The binder covered a largely helical face of the target, a DUF2867 domain-containing protein from Hyphomicrobiales. Aliphatic and aromatic side chains made up most of this surface, with lysines and arginines along its margins. The binder was a 66-residue miniprotein of two helices joined by an acidic loop.

Target sequence: MAYSTTLPKDSLLQAYVADKDHLDVFCASLDDRPDLLTCDIRALADRVLKADVPWVEKLMGLRDAIAKPFGLKTAADMTGGTEQRDVSELEVGDRIGFFKIYAISENEIILGENDWHQDFRISILRVSDADGAKVYAATCCRRHNLAGHAYLALIMPFHKRIVMTFLDRAVSPL

Starting binder sequence: QERLRALLREAKRMGKAQEERLDNDDFDEDDPEGVEELIEAFARSTRLWEQFLEAMEEEEEEEEEQ

This is the structural model for those sequences.
């Protein structure tokens, strides 16, 4: 079961939260999924973020219908028009699904997008220590204007539900 | 300016109400009624966001006329 927590000190995302941007952090145990502990970090991120959840797709559709007339990026705008066959070959600047890769390490990947109302970054971070093996999904946003503030206020409760669902599905036992 | 600030206050009020509701519900993604309620709640939030964006465009047009 995914749960709310704090951002690990060693996370690459720490550089993005220094300006008092919004930050949420969720975590789930990988103890039942040792295969996810050793896979490429890009494959883990793809699994977490590419969850096929019909109700999330409906929410994204509603958001995009409003976003498009105002020149905000939509899911279609972010895909780049090409499918990637093997995410483990992707580099900084490429996309996993809708999100551009900003940084990659063995156990953490930073994804995100910039738009005129806000910039956001997502960390998928894998940790194994005395407390067990865990995957983190953390999101921070920098709001550029009042539209970004309104968006965050209205959408944040649903974002929390979405991320926790994605984590729970990703770590479900075989 | 005043109109945008009023809409932002409403957006914050709605967001807090939705957060409390979602934190206190017993959401089951296999329950079609619960899923429909979630989608409808999201549609209300996105409608208010749309009103905000429309108000921003109207202020930009007024500023350009000067």

All structures and effects on binding described here were computed from predicted models of the interface, and none was measured. At each step, substitutions were made in the working design, the best binder found up to that point, and the variant was compared with it.

The first step combined Trp49Phe and Phe52Leu in the binder's second helix. Trp49 had lain against the target's Arg63, Ile66, Ala67, Leu72, Ala150 and Tyr151, and Phe52 against Leu146, Ala147 and Ala150. The pair yielded a binder predicted to grip the target about as firmly as the starting design, which was retained. Phe49 gave up Arg63, Ile66 and Ala67 but reached Ala147, while Leu52 kept only Ala150. This nonpolar region apparently accepted smaller hydrophobic side chains, although opposing effects could have cancelled.

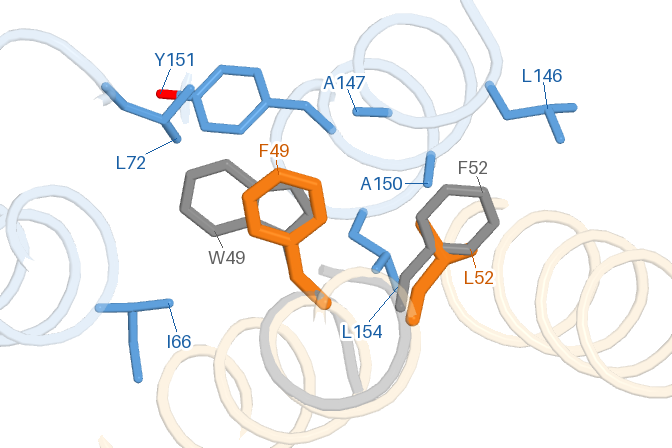
Trp49Phe and Phe52Leu beside target Leu72, Leu146, Ala150 and Tyr151, with old side chains in gray, new ones in orange and target residues in blue. Throughout, dashed lines are the polar contacts of just the one model drawn; the text counts only contacts that most of the models share.

Asp25Trp replaced a loop residue that had formed a salt bridge with the target's Arg161. In the model it appeared inconsequential for binding and was not kept. The tryptophan only grazed Arg161, which suggested that the salt bridge had contributed little, as is common for exposed ion pairs.

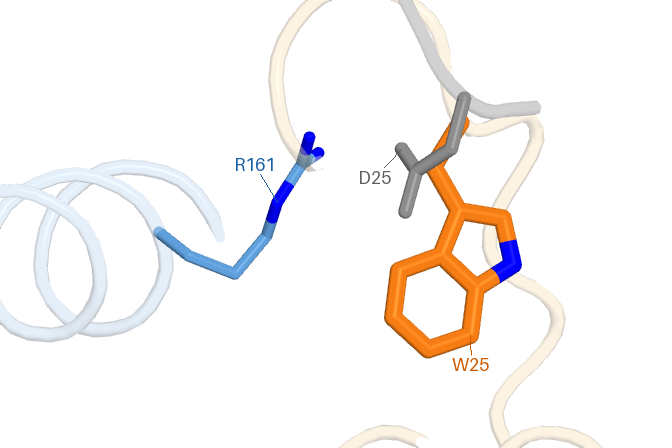
Asp25Trp beside target Arg161.

Glu29Tyr and Phe42Met were tested together. In the loop, Glu29 had hydrogen-bonded to the target's Trp55 and paired with Arg169; in the second helix, Phe42 had sat among Leu59, Leu62, Arg63, Ile155 and Phe158. The predicted affinity came out behind that of the working design, and the pair was dropped. Tyr29 rested on Trp55 and Arg161, from which the binder's Phe27 withdrew, and Met42 retained only Leu59 and Phe158. Either the lost polar contacts or poorer filling of a hydrophobic hollow could have been responsible.

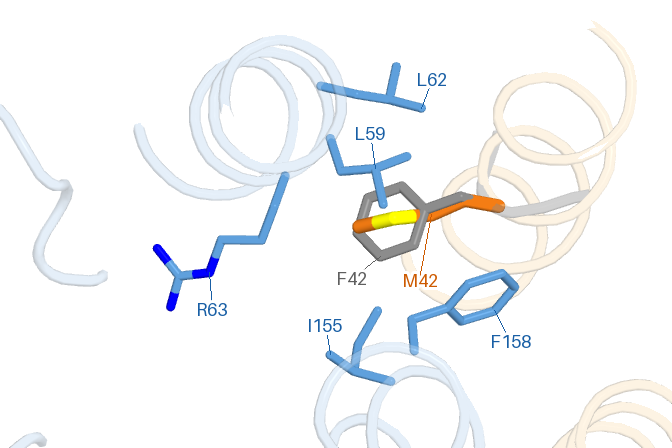
Phe42Met among target Leu59, Leu62, Arg63, Ile155 and Phe158.

The next step joined Gln18Val, in the first helix, to Trp49Phe. Gln18 had rested on the target's Pro157 and Phe158, and Trp49 had spanned the surface from Arg63 to Tyr151. Together they were modeled as enhancing binding, and the variant became the working design. Val18 kept the same partners, Phe49 met Leu72, Ala147, Ala150 and Tyr151, and the binder's Glu29 now lay on Trp55 and formed a salt bridge with Arg161. Valine plausibly suited the nonpolar proline and phenylalanine rings better than an amide did, but neither substitution was tested alone.

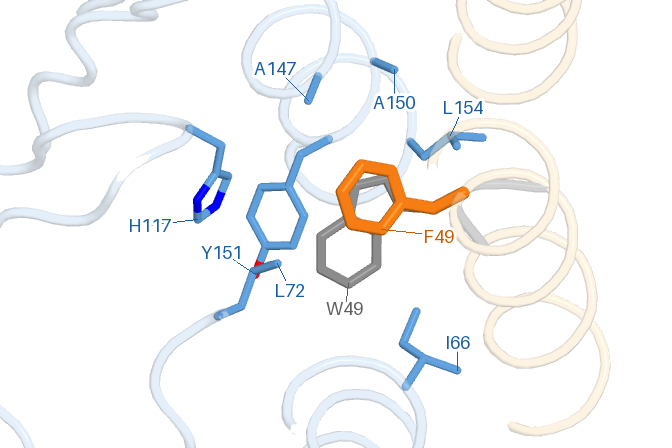
Trp49Phe among target Ile66, Leu72, Ala147, Ala150 and Tyr151.

Glu19Lys and Ala43Ser followed. Glu19, in the first helix, had touched the target's Pro157 and paired with Lys160, whereas Ala43, in the second, scarcely reached Leu62. For the complex, this was a predicted affinity-reducing change, and it was set aside. Lys19 stayed on Pro157 but lost the salt bridge, the link between binder Glu29 and Arg161 also disappeared, and Ser43 remained peripheral. Placing a positive charge beside Lys160 was the likelier cause, though the serine could not be excluded.

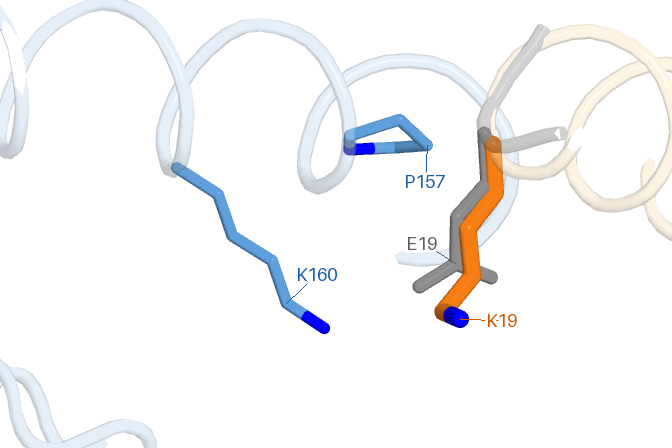
Glu19Lys beside target Pro157 and Lys160.

Ala11Ser altered a first-helix residue that fitted against the target's Ala150 and Leu154. It yielded a binder expected to hold the target less firmly, so alanine stayed. Serine touched the same residues, leaving the contacts without an explanation for the decline. A hydroxyl may have been a poorer match for these nonpolar neighbors, and serine also favors helices less than alanine does.

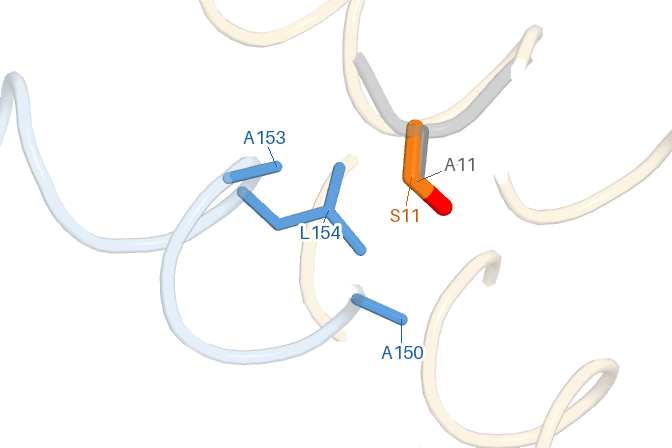
Ala11Ser beside target Ala150, Ala153 and Leu154.

Ala11Tyr changed the same contact with Ala150 and Leu154, and was accompanied by Glu29Asp at the loop residue that engaged the target's Trp55 and Arg161. The combination appeared strongly detrimental to predicted binding and was rejected. Tyr11 reached Ala153 and hydrogen-bonded to the backbone of Ala150 and Leu154, but the binder's Met14 left Leu154, and the shorter Asp29 made no lasting contact. The new hydrogen bonds evidently did not compensate for what may have been crowding at one site, lost reach at the other, or both.

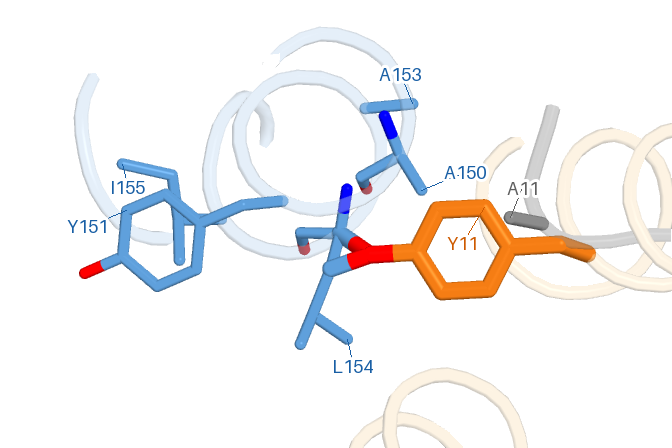
Ala11Tyr beside target Ala150, Ala153 and Leu154.

Leu4Phe and Ala41Tyr put an aromatic ring on each helix, where Leu4 had touched the target's Leu146 and Ala41 had faced Phe158. The computed affinity fell far behind that of the working design, and neither was kept. Both rings retained the original partners without finding others, while the binder's Leu22 and Glu29 lost their packing and salt bridge, respectively, with Arg161. The large jump in size at position 41 may have disturbed the fit around Phe158, but its effect was not isolated.

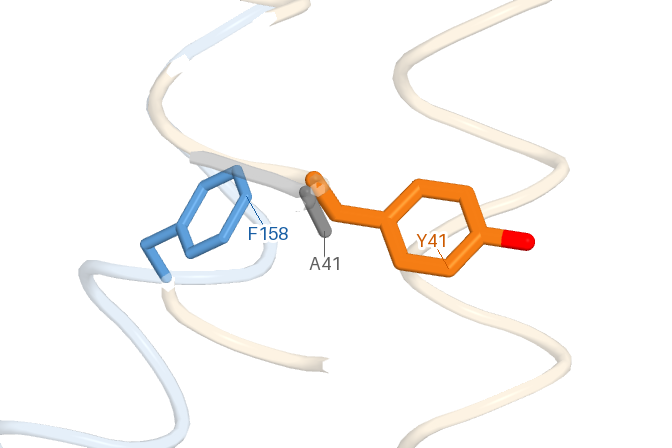
Ala41Tyr beside target Phe158.

Ser45Leu, in the second helix, replaced a small residue lying on the target's Leu154. The substitution was modeled as severely impairing binding and was discarded. Leu45 contacted Phe158 instead, and the binder's Ala11, Met14 and Ala41 lost Ala150, Leu154 and Phe158, respectively, although Phe49 picked up Leu154. Losses on both helices suggested that leucine acted as a wedge where the proteins needed to approach closely.

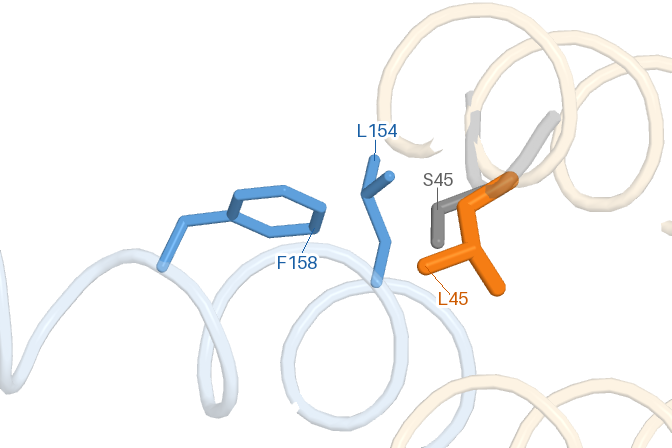
Ser45Leu beside target Leu154 and Phe158.

Ala11Leu returned to the binder position facing Ala150 and Leu154, this time with an aliphatic side chain. It was an affinity-reducing change in the predicted complex and was not adopted. Leu11 added Ala153, but the binder's Met14 came away from Leu154, as it had with tyrosine, and Leu22 left Pro157. Extra bulk here probably displaced the first helix.

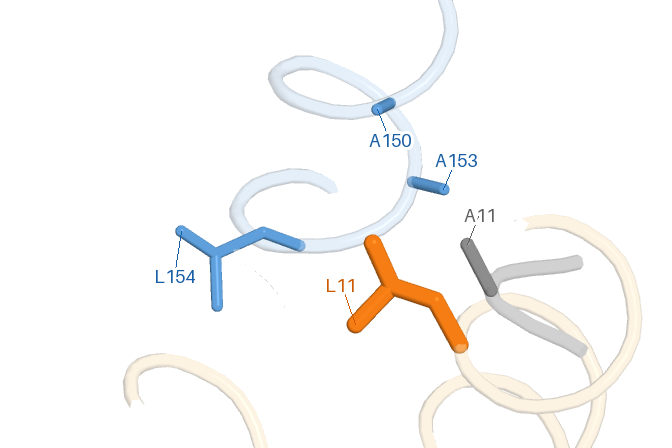
Ala11Leu beside target Ala150, Ala153 and Leu154.

Phe27Thr and Phe52Tyr were then combined. Phe27, in the loop, by now only brushed the target's Arg161, while Phe52 covered Leu146, Ala147 and Ala150. The resulting binder was predicted to grip less firmly, and the working design stood. Both new residues had the same neighbors as the old, but the binder's Leu22 lost its packing on Arg161 and Glu29 left Trp55, while some second-helix contacts were gained. A hydroxyl on a nonpolar patch or a less well supported loop might have accounted for the result.

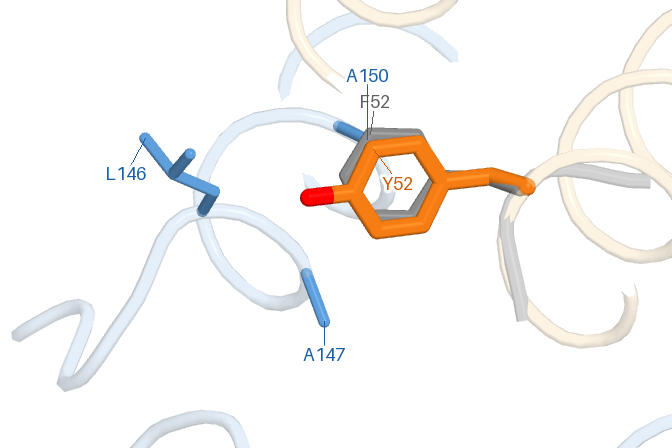
Phe52Tyr beside target Leu146, Ala147 and Ala150.

Ile39Val shortened a second-helix side chain that lay along the target's Lys58. It appeared to make no difference to predicted binding and was not carried forward. Val39 still met Lys58, and the binder's Val35 gained contact with Trp55. The missing methyl group was presumably dispensable at this edge of the site.

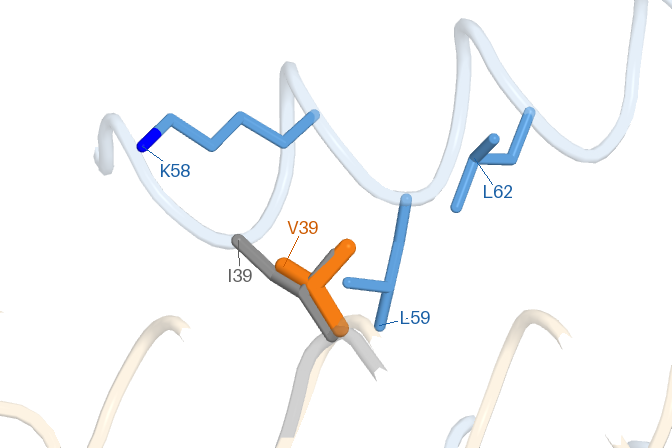
Ile39Val near target Lys58, Leu59 and Leu62.

Glu57Phe lay farther along that helix, where the glutamate had rested on the target's Phe70. The variant's modeled affinity came out even with that of the working design, which remained in place. Phe57 kept Phe70 and reached Trp116, as did the binder's Met56. These aromatic contacts may have been too exposed to add anything.

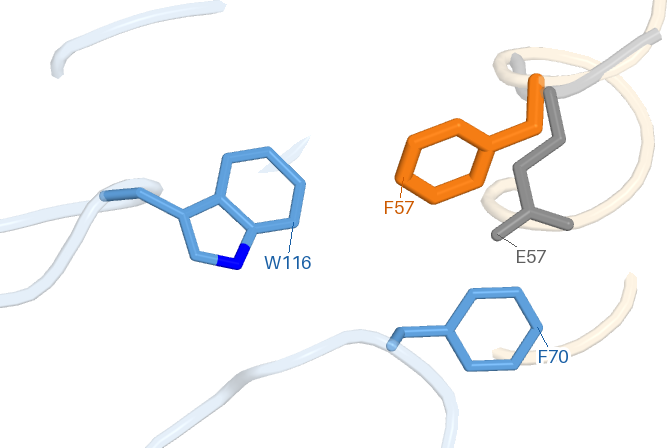
Glu57Phe beside target Phe70 and Trp116.

Leu8Val and Ile39Thr reduced a side chain on each helix. Leu8 had touched the target's His149 and Ala150, and Ile39 had touched Lys58. According to the model, the pair left binding essentially unaffected, and it was not retained. Val8 shifted to Leu146 and Thr39 stayed on Lys58, while the binder's Lys12 reached Ala153 and Glu36 paired with Lys58. Both positions seemed tolerant, perhaps because neighbors could compensate.

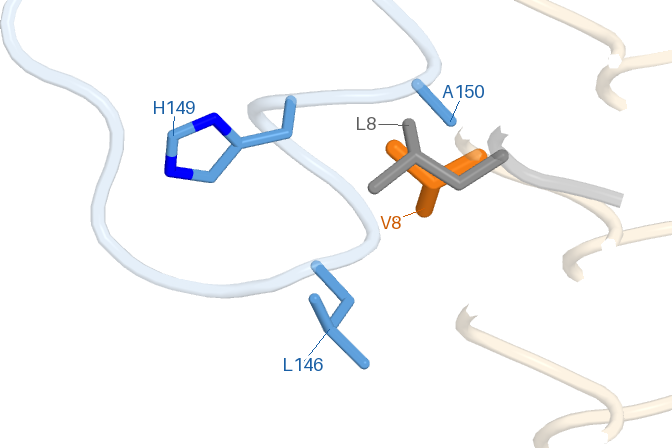
Leu8Val near target Leu146, His149 and Ala150.

Leu38Val and Phe52Gly both fell in the second helix. Leu38 had bridged the target's Trp55 and Phe158, and Phe52 had lain over Leu146, Ala147 and Ala150. The change was predicted to reduce affinity greatly and was rejected. No reliable bound arrangement emerged, so new contacts could not be assigned. Removing hydrophobic bulk at both ends of the interface, using residues that favor helices poorly, could have undermined both packing and fold.

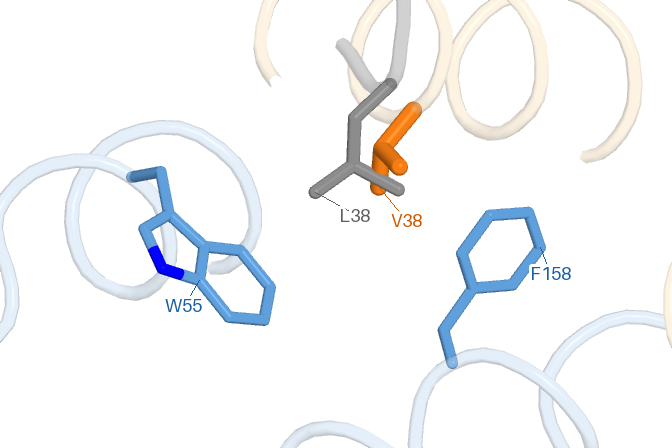
Leu38Val near target Trp55 and Phe158.

Thr46Met changed a residue in the middle of the second helix that fell just short of packing against the target's Arg63, Ile66 and Ile155. It yielded a binder predicted to grip more firmly, which became the working design. Met46 settled on Arg63 and Ile66, which Trp49 had covered in the starting design, and the binder's Ile39 and Met56 gained Leu59 and Trp116. The long, flexible side chain probably filled vacant space against the isoleucine and the aliphatic stem of the arginine, and methionine also suits a helix better than threonine.

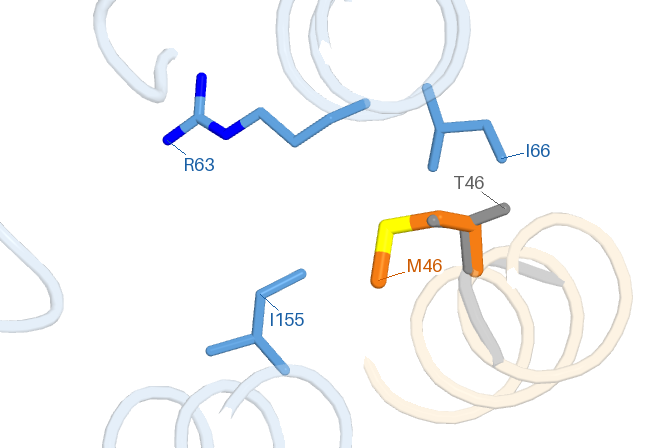
Thr46Met among target Arg63, Ile66 and Ile155.

Ala11Ser was tested again, now alongside Met46, with the alanine still facing the target's Ala150 and Leu154. Here it appeared inconsequential for predicted binding, and alanine was retained. Serine again preserved both partners, so the contacts did not explain why the result differed from the earlier one. Any cost of the hydroxyl may have depended on the rest of the interface.

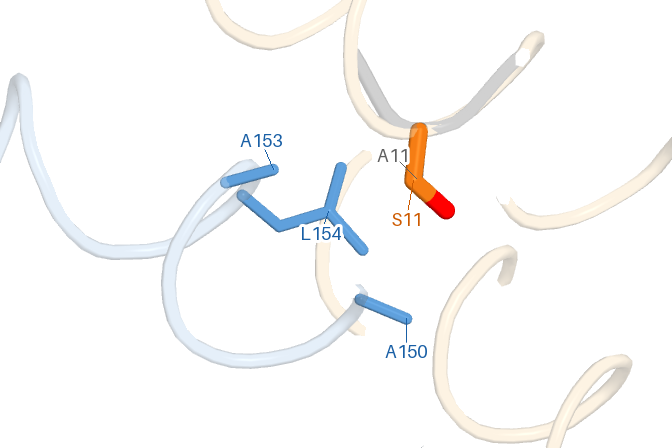
Ala11Ser in the Met46 design, beside target Ala150, Ala153 and Leu154.

The best design overall therefore carried Gln18Val, Thr46Met and Trp49Phe. Its predicted binding was far better than that of the starting design, and its interface was modeled with confidence.

Final binder sequence: QERLRALLREAKRMGKAVEERLDNDDFDEDDPEGVEELIEAFARSMRLFEQFLEAMEEEEEEEEEQ

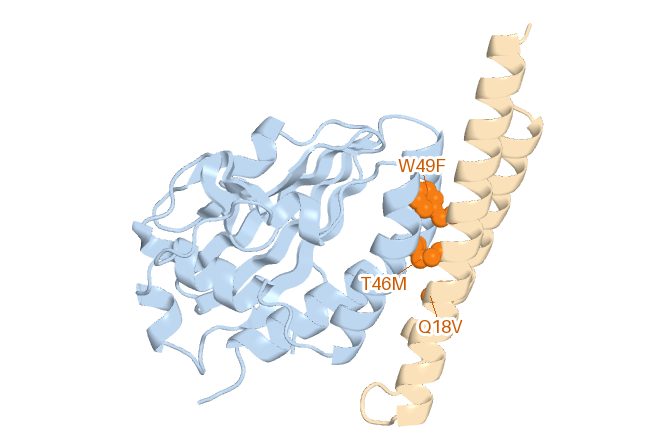
The final complex, with the target in pale blue, the binder in pale orange and the side chains that differ from the start as orange spheres.

Taken together, the predictions favored a hydrophobic interface with side-chain size matched to the available space. The clearest single gain came from a long, flexible residue at binder position 46, against the target's Arg63 and Ile66. Valine at 18, on Pro157 and Phe158, and phenylalanine at 49, by Leu72, Ala150 and Tyr151, were favored as a pair. Leu38, Phe42 and a nonpolar residue at 52 supplied broad packing that seemed worth preserving, as did the salt bridges from Glu19 and Glu29 to the target's Lys160 and Arg161, though all this evidence came from paired substitutions. Binder positions 8, 25, 39 and 57 tolerated the changes tried without benefit. What the predictions chiefly disfavored was bulk against the target helix bearing Ala150, Leu154 and Phe158: binder positions 11 and 45, and probably 41, were best kept small, with alanine the safest choice at 11.